# Mutating a minibinder against nodulation protein N

The target is nodulation protein N from Rhizobium leguminosarum bv. viciae.

Target sequence: MHELSLADVPSRIGQELGKSEWITVDQTTIDLFADATHDHQFIHVHPERAAVESPFGGTIAHGFLTLSLLSAMNFSGMPKIREQTMGLNYGLDRVRFMSPVKTGSRVRGRFVLSECQFRGASMLVTTYEVTVEIENENRPALTANWITIIQFDPNDRPKGI

Starting binder sequence: SEEKKKKQEKIMKRLQELAEEMQQADPEEKEEIMKEMFKVMKKAIKDGLPTDDIMEFVYNAVTMQ

The two are predicted to dock like this:
Amino acid sequence: MHELSLADVPSRIGQELGKSEWITVDQTTIDLFADATHDHQFIHVHPERAAVESPFGGTIAHGFLTLSLLSAMNFSGMPKIREQTMGLNYGLDRVRFMSPVKTGSRVRGRFVLSECQFRGASMLVTTYEVTVEIENENRPALTANWITIIQFDPNDRPKGI
Amino acid sequence: SEEKKKKQEKIMKRLQELAEEMQQADPEEKEEIMKEMFKVMKKAIKDGLPTDDIMEFVYNAVTMQ
């Protein structure tokens, strides 16, 4: 799905709108995130120690690192909305961190439109049920409800909605 | 099995106690408690117990700073 009209968005409630490209989470990225966020626990930044002492098979990504990837996953996986002039990253609900992302793993986001509501003349509030999958694993890294706002020219507001 | 489920429940209770202790501990003590949690999880894996809830709990607990 490459493009979607604003008028068609409500008809997609309950459907997966997008699936991102795979993103490799490597030790370099984890180390940078550790530096940026001041979280250098050995389970994230000491590969040899983590491999011996932890049950995870090596170092793992911070849960918040994985959550932060939603932006890139949205960019690579979601259709463009034809009439959209701007998007807002409005908020998150019910984030659950479920499984560790081992260094070297690939992750991707899947985005199911769970709700949308027009607000005023120029906004569509969208809620996505997001699942971040880990390649070759049955349990996701995390799940979340991601709330975004699609802004559009009032003259493009679909009639009868 | 029912016996494995009872063992898993007992392990979860132990992990909850360890996580509570860890949150009250100083940094050196936290690390030792974390190692104990890892031992408990590794043994549960070795014993063939249901580990999804154990893994999720340990992951959530040790990533809380």

All structures and binding outcomes here are computed, not measured.

## Met64Asn

What happens when Met64, in the binder's C-terminal tail, becomes asparagine?

Result: Predicted affinity rises, and this mutant becomes the baseline, the design on which further mutations are made. Methionine has no stable partner, whereas asparagine grazes target Asp39, Gln41 and Phe64. Binder Gln65 gains backbone hydrogen bonds to target Gly63 and Phe64, suggesting that a polar neighbour helps seat the tail.

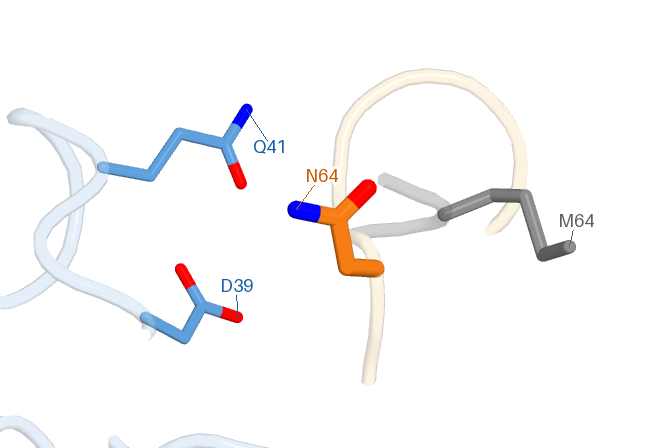
Met64Asn near target Asp39 and Gln41, with the old side chain gray, the new one orange and target residues blue. These views use one predicted model apiece and draw its polar contacts as dashes; the text follows the consensus of the predictions, so the two can differ.

## Tyr59Trp and Asn64Met

How does tryptophan in helix 3 fare alongside a restored Met64?

Result: Predicted affinity falls sharply, so the baseline stays. Unlike tyrosine, the larger ring reaches target Gly63 but misses Phe56 and Met98. Binder position 64 also loses its light contacts, so either mutation may contribute.

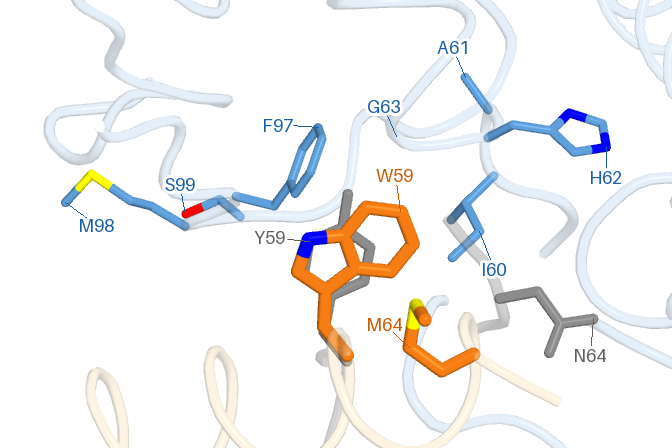
Tyr59Trp and Asn64Met, with target Ile60, Gly63, Phe97 and Met98.

## Phe38Ile and Asp52Tyr

What follows from isoleucine in helix 2 and tyrosine in helix 3?

Result: This mutant is expected to be a much weaker binder and is dropped. Binder Phe38 normally rests against target Ile43, Ser54, Pro55 and Phe56, while binder Asp52 pairs with target Arg139. The mutant cannot be placed reliably, so its contacts are unknown.

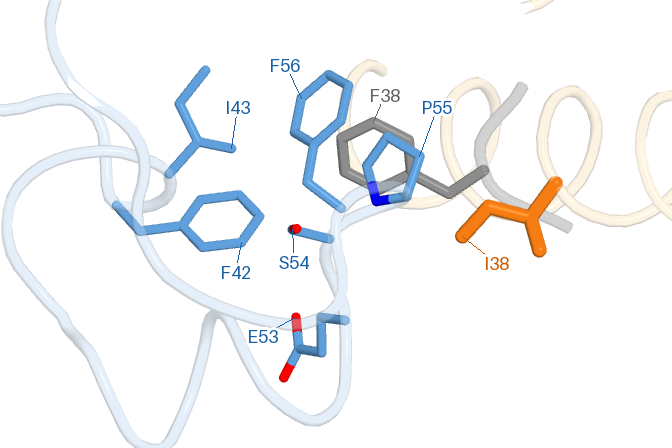
Phe38Ile beside target Ile43, Ser54, Pro55 and Phe56.

## Met55Val and Asn64Arg

What if helix 3 takes a smaller side chain and the tail a positive charge?

Result: Predicted affinity rises slightly, and both mutations enter the baseline. Binder Arg64 forms a salt bridge with target Asp39, and its backbone hydrogen-bonds to target Gln41. Valine retains methionine's contact with target Pro100 but not Phe56. The charge pair may help, though its effect is not isolated.

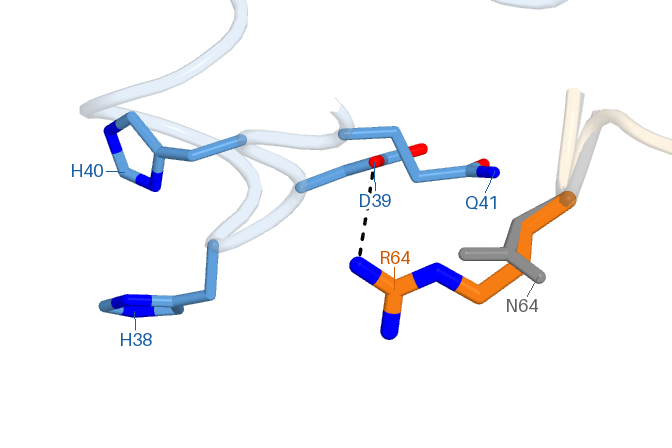
Asn64Arg near target Asp39 and Gln41.

## Ile11Ala, Glu32Arg and Val55Met

How does the binder respond to one mutation in each helix?

Result: Predicted affinity holds steady, and the baseline stands. Binder positions 11 and 32 have no lasting target contact before or after. Methionine touches target Ser99 as well as Pro100, with no evident benefit.

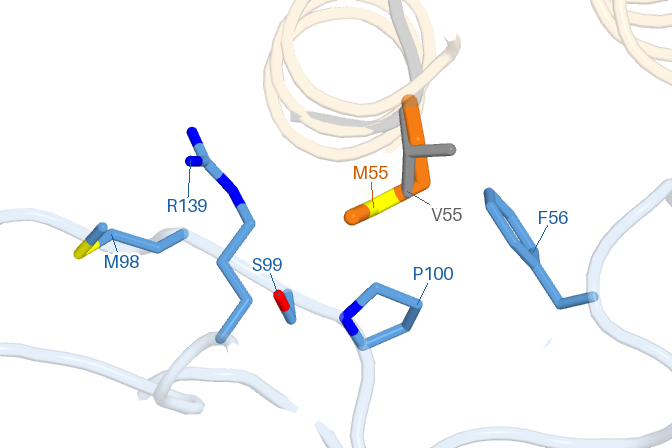
Val55Met near target Ser99 and Pro100.

## Asn60Arg, Arg64Gln and Gln65Gly

What comes of arginine in helix 3 and a tail ending in glutamine and glycine?

Result: A weaker binder is expected, so none is kept. Binder Arg60 preserves the hydrogen bond to target Phe97's backbone but brings like charge near target Arg96, which loses its salt bridge to binder Glu56. Glutamine gives up the bridge to target Asp39, and glycine retains only the backbone bonds to target Gly63 and Phe64. Any of these could matter.

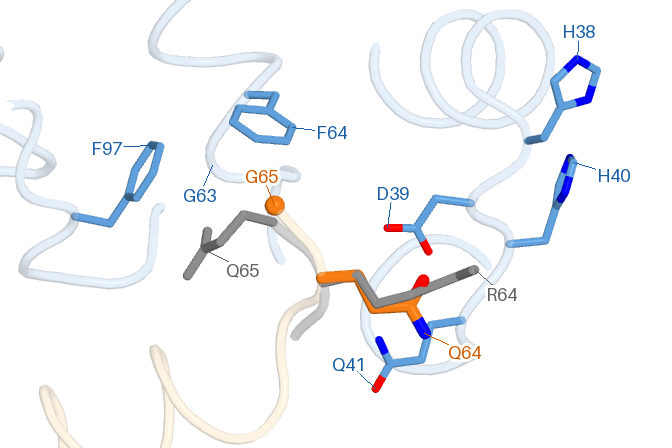
Gln65Gly and Arg64Gln, with target Asp39, Gln41, Gly63 and Phe64.

## Met34Gln and Val40Ile

What do these two helix 2 mutations do together?

Result: Little changes in predicted affinity, and neither is adopted. Methionine lies against target Phe42, which glutamine only brushes, so that contact seems dispensable. Binder position 40 stays off the interface.

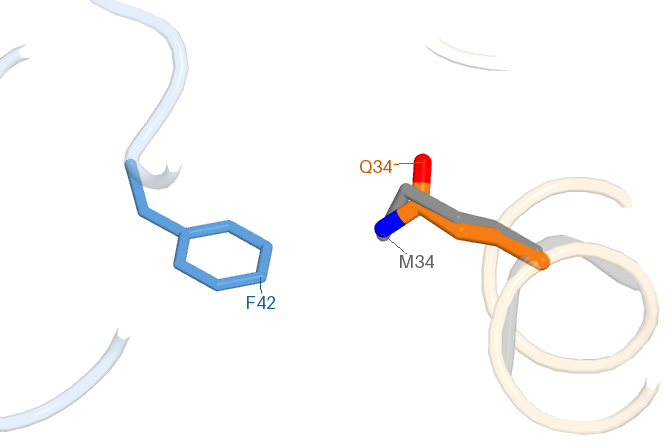
Met34Gln beside target Phe42.

## Met22Arg

Does a positive charge in helix 1 matter?

Result: Predicted affinity is essentially unchanged, and the baseline keeps Met22. Neither side chain engages the target, which probably explains the indifference.

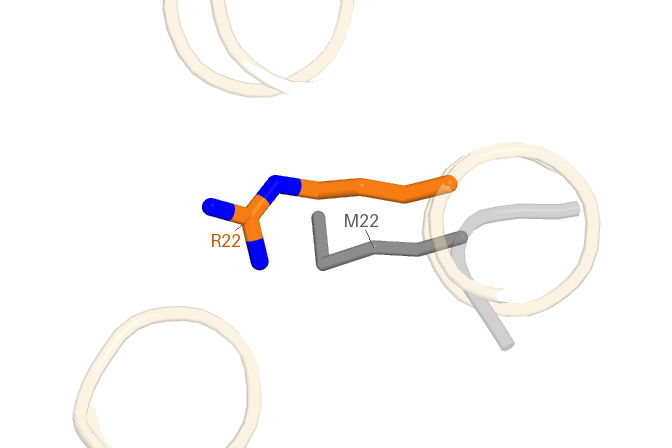
Met22Arg, with no target residue close enough to draw.

## Ile54Met

What if a branched side chain in helix 3 becomes a flexible one?

Result: Predicted affinity falls, so binder Ile54 stays. Neither residue has a steady target partner, so direct contacts do not explain this. Binder Met41 loses touch with target Phe56, possibly through altered packing between the helices.

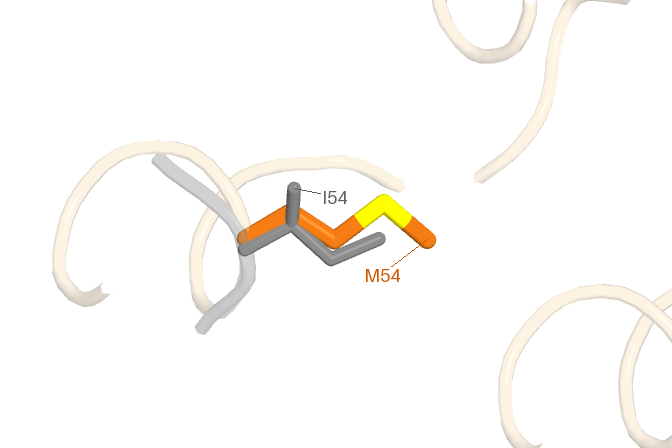
Ile54Met, with no target residue within drawing range.

## Lys5Arg and Arg64Phe

How does an aromatic tail fare, together with arginine in helix 1?

Result: A large fall in predicted affinity rules this mutant out. Binder position 5 remains off the interface, while phenylalanine forfeits arginine's bonds to target Asp39 and Gln41. Binder Lys42 also loses its hydrogen bonds to the backbone of target Val52 and Glu53. A hydrophobic ring probably suits the tail's polar surroundings poorly.

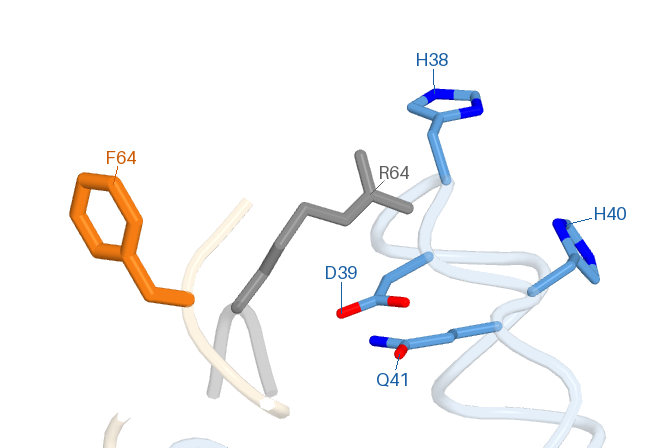
Arg64Phe near target Asp39 and Gln41.

## Glu56Asp

Does shortening this helix 3 acid by one carbon make a difference?

Result: The mutant is expected to be a far weaker binder, and glutamate stays. Glutamate bridges target Arg96 and Arg139, whereas aspartate pairs only with Arg139, though both touch target Met98. Their charge is identical, so reach appears to matter.

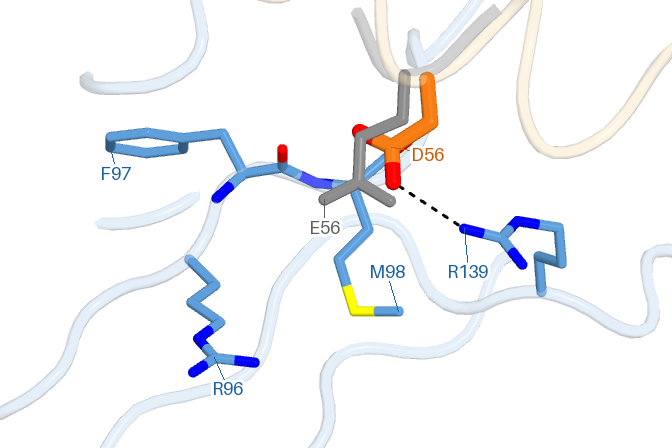
Glu56Asp with target Arg96, Met98 and Arg139.

## Gln65Asn

What does a shorter amide at the binder's C-terminus do?

Result: Predicted affinity stays level, and the baseline keeps glutamine. Asparagine lets go of target Gly63 but keeps the backbone bond to target Phe64 and still leans on target Phe64 and Phe97, which apparently suffices.

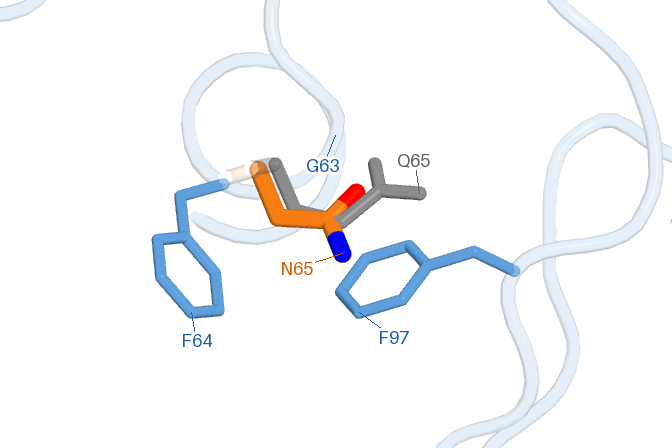
Gln65Asn with target Gly63, Phe64 and Phe97.

## Arg64Met

What happens when methionine returns to the tail on its own?

Result: Predicted affinity falls, and arginine is retained. Methionine makes neither bond to target Asp39 and Gln41, and binder Gln65 loses its hydrogen bonds to target Gly63. This single mutation supports a polar preference at position 64.

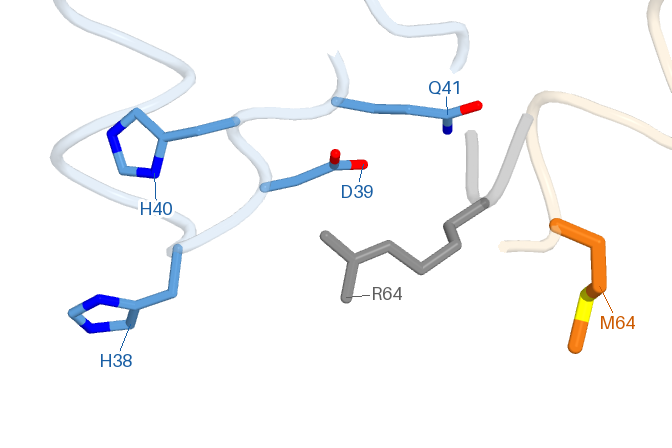
Arg64Met near target Asp39 and Gln41.

## Lys30Arg, Met34Gln and Arg64Met

How does that methionine fare with two helix 2 mutations added?

Result: This mutant is also expected to be weaker than the baseline and is discarded. Binder position 30 has no target partner either way, and binder Gln34 only skims target Phe42. Losing arginine's bonds to target Asp39 and Gln41 is the likeliest cause.

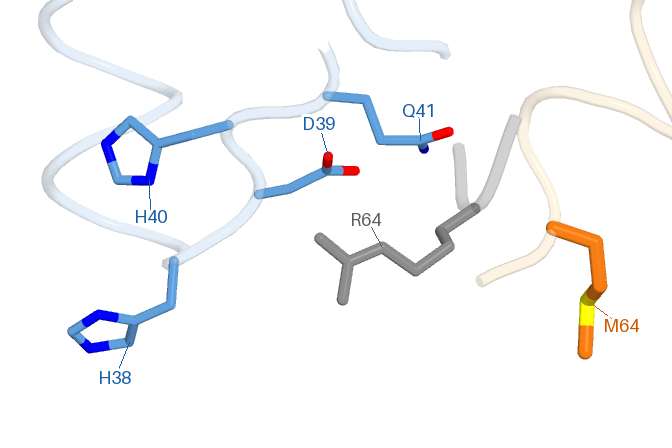
Arg64Met beside target His38, Asp39, His40 and Gln41.

## Gln24Lys and Arg64Asn

What about lysine in helix 1 with asparagine in the tail?

Result: Predicted affinity hardly moves, so the baseline is unchanged. Binder position 24 stays out of contact. Asparagine trades the salt bridge for light contact with target Asp39, Gln41 and Phe64, suggesting that a positive charge is optional here.

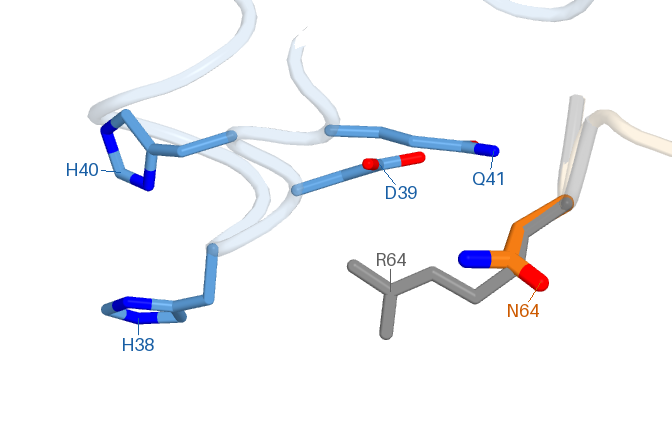
Arg64Asn near target Asp39 and Gln41.

## Met34Gln, Phe57Val and Arg64Asn

What if valine in helix 3 joins two mutations already seen?

Result: A slightly stronger binder is expected, and all three enter the baseline. Glutamine loosens the contact with target Phe42, asparagine gives up the bridge to target Asp39, and binder position 57 has no steady partner before or after. Elsewhere, binder Phe38 gains contact with target Ile43, and binder Lys42 with target Ser54. Subtle repacking may be responsible, but no single mutation can be credited.

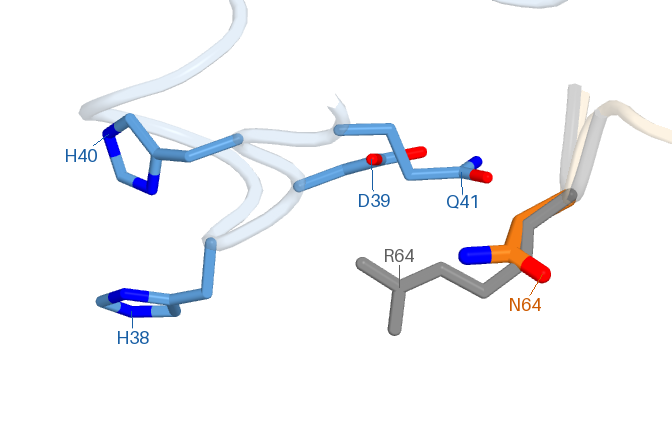
Arg64Asn beside target His38, Asp39, His40 and Gln41.

## Glu32Arg and Val55Met

How does this baseline take a charge reversal in helix 2 and methionine in helix 3?

Result: Predicted affinity is about the same, and neither is kept. Binder position 32 remains unengaged. Methionine adds target Phe56 to valine's Pro100 contact, but binder Met41 loses that phenylalanine, perhaps an even exchange.

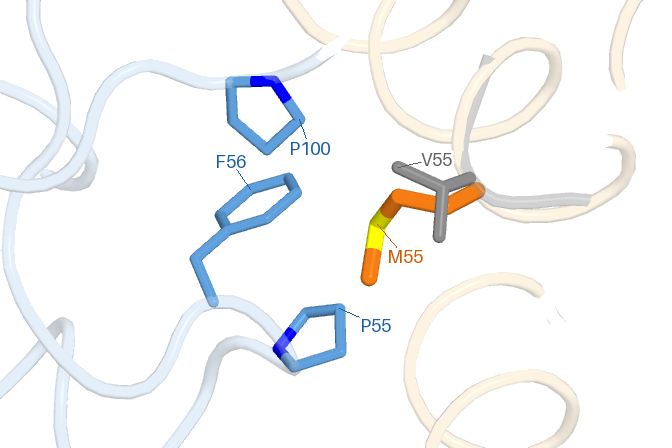
Val55Met with target Pro55, Phe56 and Pro100.

## Val40Ile and Ile54Leu

What do conservative swaps in helices 2 and 3 bring?

Result: No clear shift in predicted affinity appears, and the baseline stands. Neither position steadily contacts the target before or after. Binder Met41 loses target Phe56 here too, so that loss alone cannot explain the Ile54Met outcome.

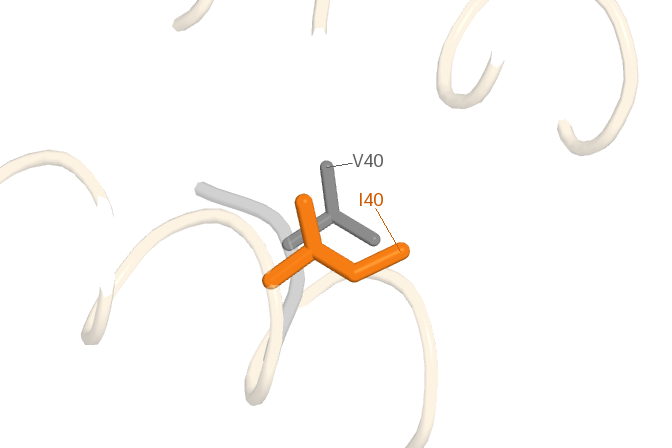
Val40Ile, with no target residue near enough to show.

## Phe38Met

What happens when this helix 2 ring becomes a flexible hydrophobic chain?

Result: Predicted affinity falls steeply, so phenylalanine stays. Methionine still meets target Ser54 and Pro55 but misses Ile43, and binder Lys42 loses its hydrogen bonds to target Val52 and Glu53. The rigid ring probably helps position the helix.

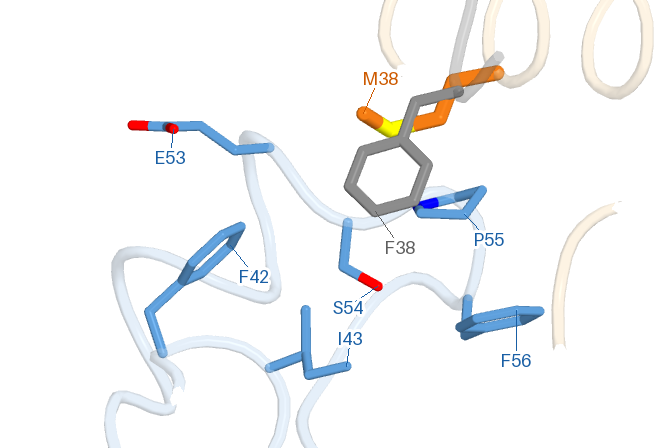
Phe38Met beside target Ile43, Glu53, Ser54 and Pro55.

## The final design and what the target wants

The best design carries Met34Gln, Met55Val, Phe57Val and Met64Asn. It is expected to be a much stronger binder than the starting design, although its modelled interface is only moderately confident.

Final sequence: SEEKKKKQEKIMKRLQELAEEMQQADPEEKEEIQKEMFKVMKKAIKDGLPTDDIVEVVYNAVTNQ

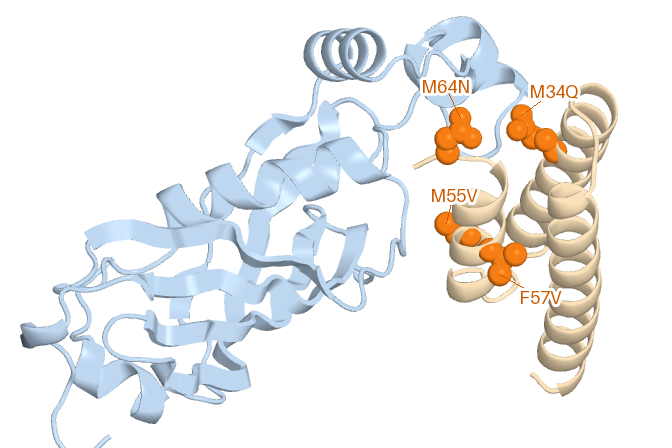
The final complex, with the target pale blue, the binder pale orange and side chains that differ from the start as orange spheres.

In binder helix 2, the predictions favor aromatic Phe38 against target Ile43, Ser54 and Pro55. Binder Met41 and Lys42, never mutated, add hydrophobic contact and hydrogen bonds to the target backbone.

In helix 3, they favor Glu56, an acid long enough to reach both target Arg96 and Arg139. Binder Tyr59, lying against target Ile60 and Phe97 through Pro100, also seems worth keeping, though it is only varied in combination. Position 55 accepts valine or methionine.

In the tail, they favor asparagine or arginine at position 64, beside target Asp39 and Gln41, and either amide at position 65. They argue against methionine at binder positions 38, 54 and 64 and aspartate at 56, and probably also against phenylalanine at 64 and a positive charge near target Arg96.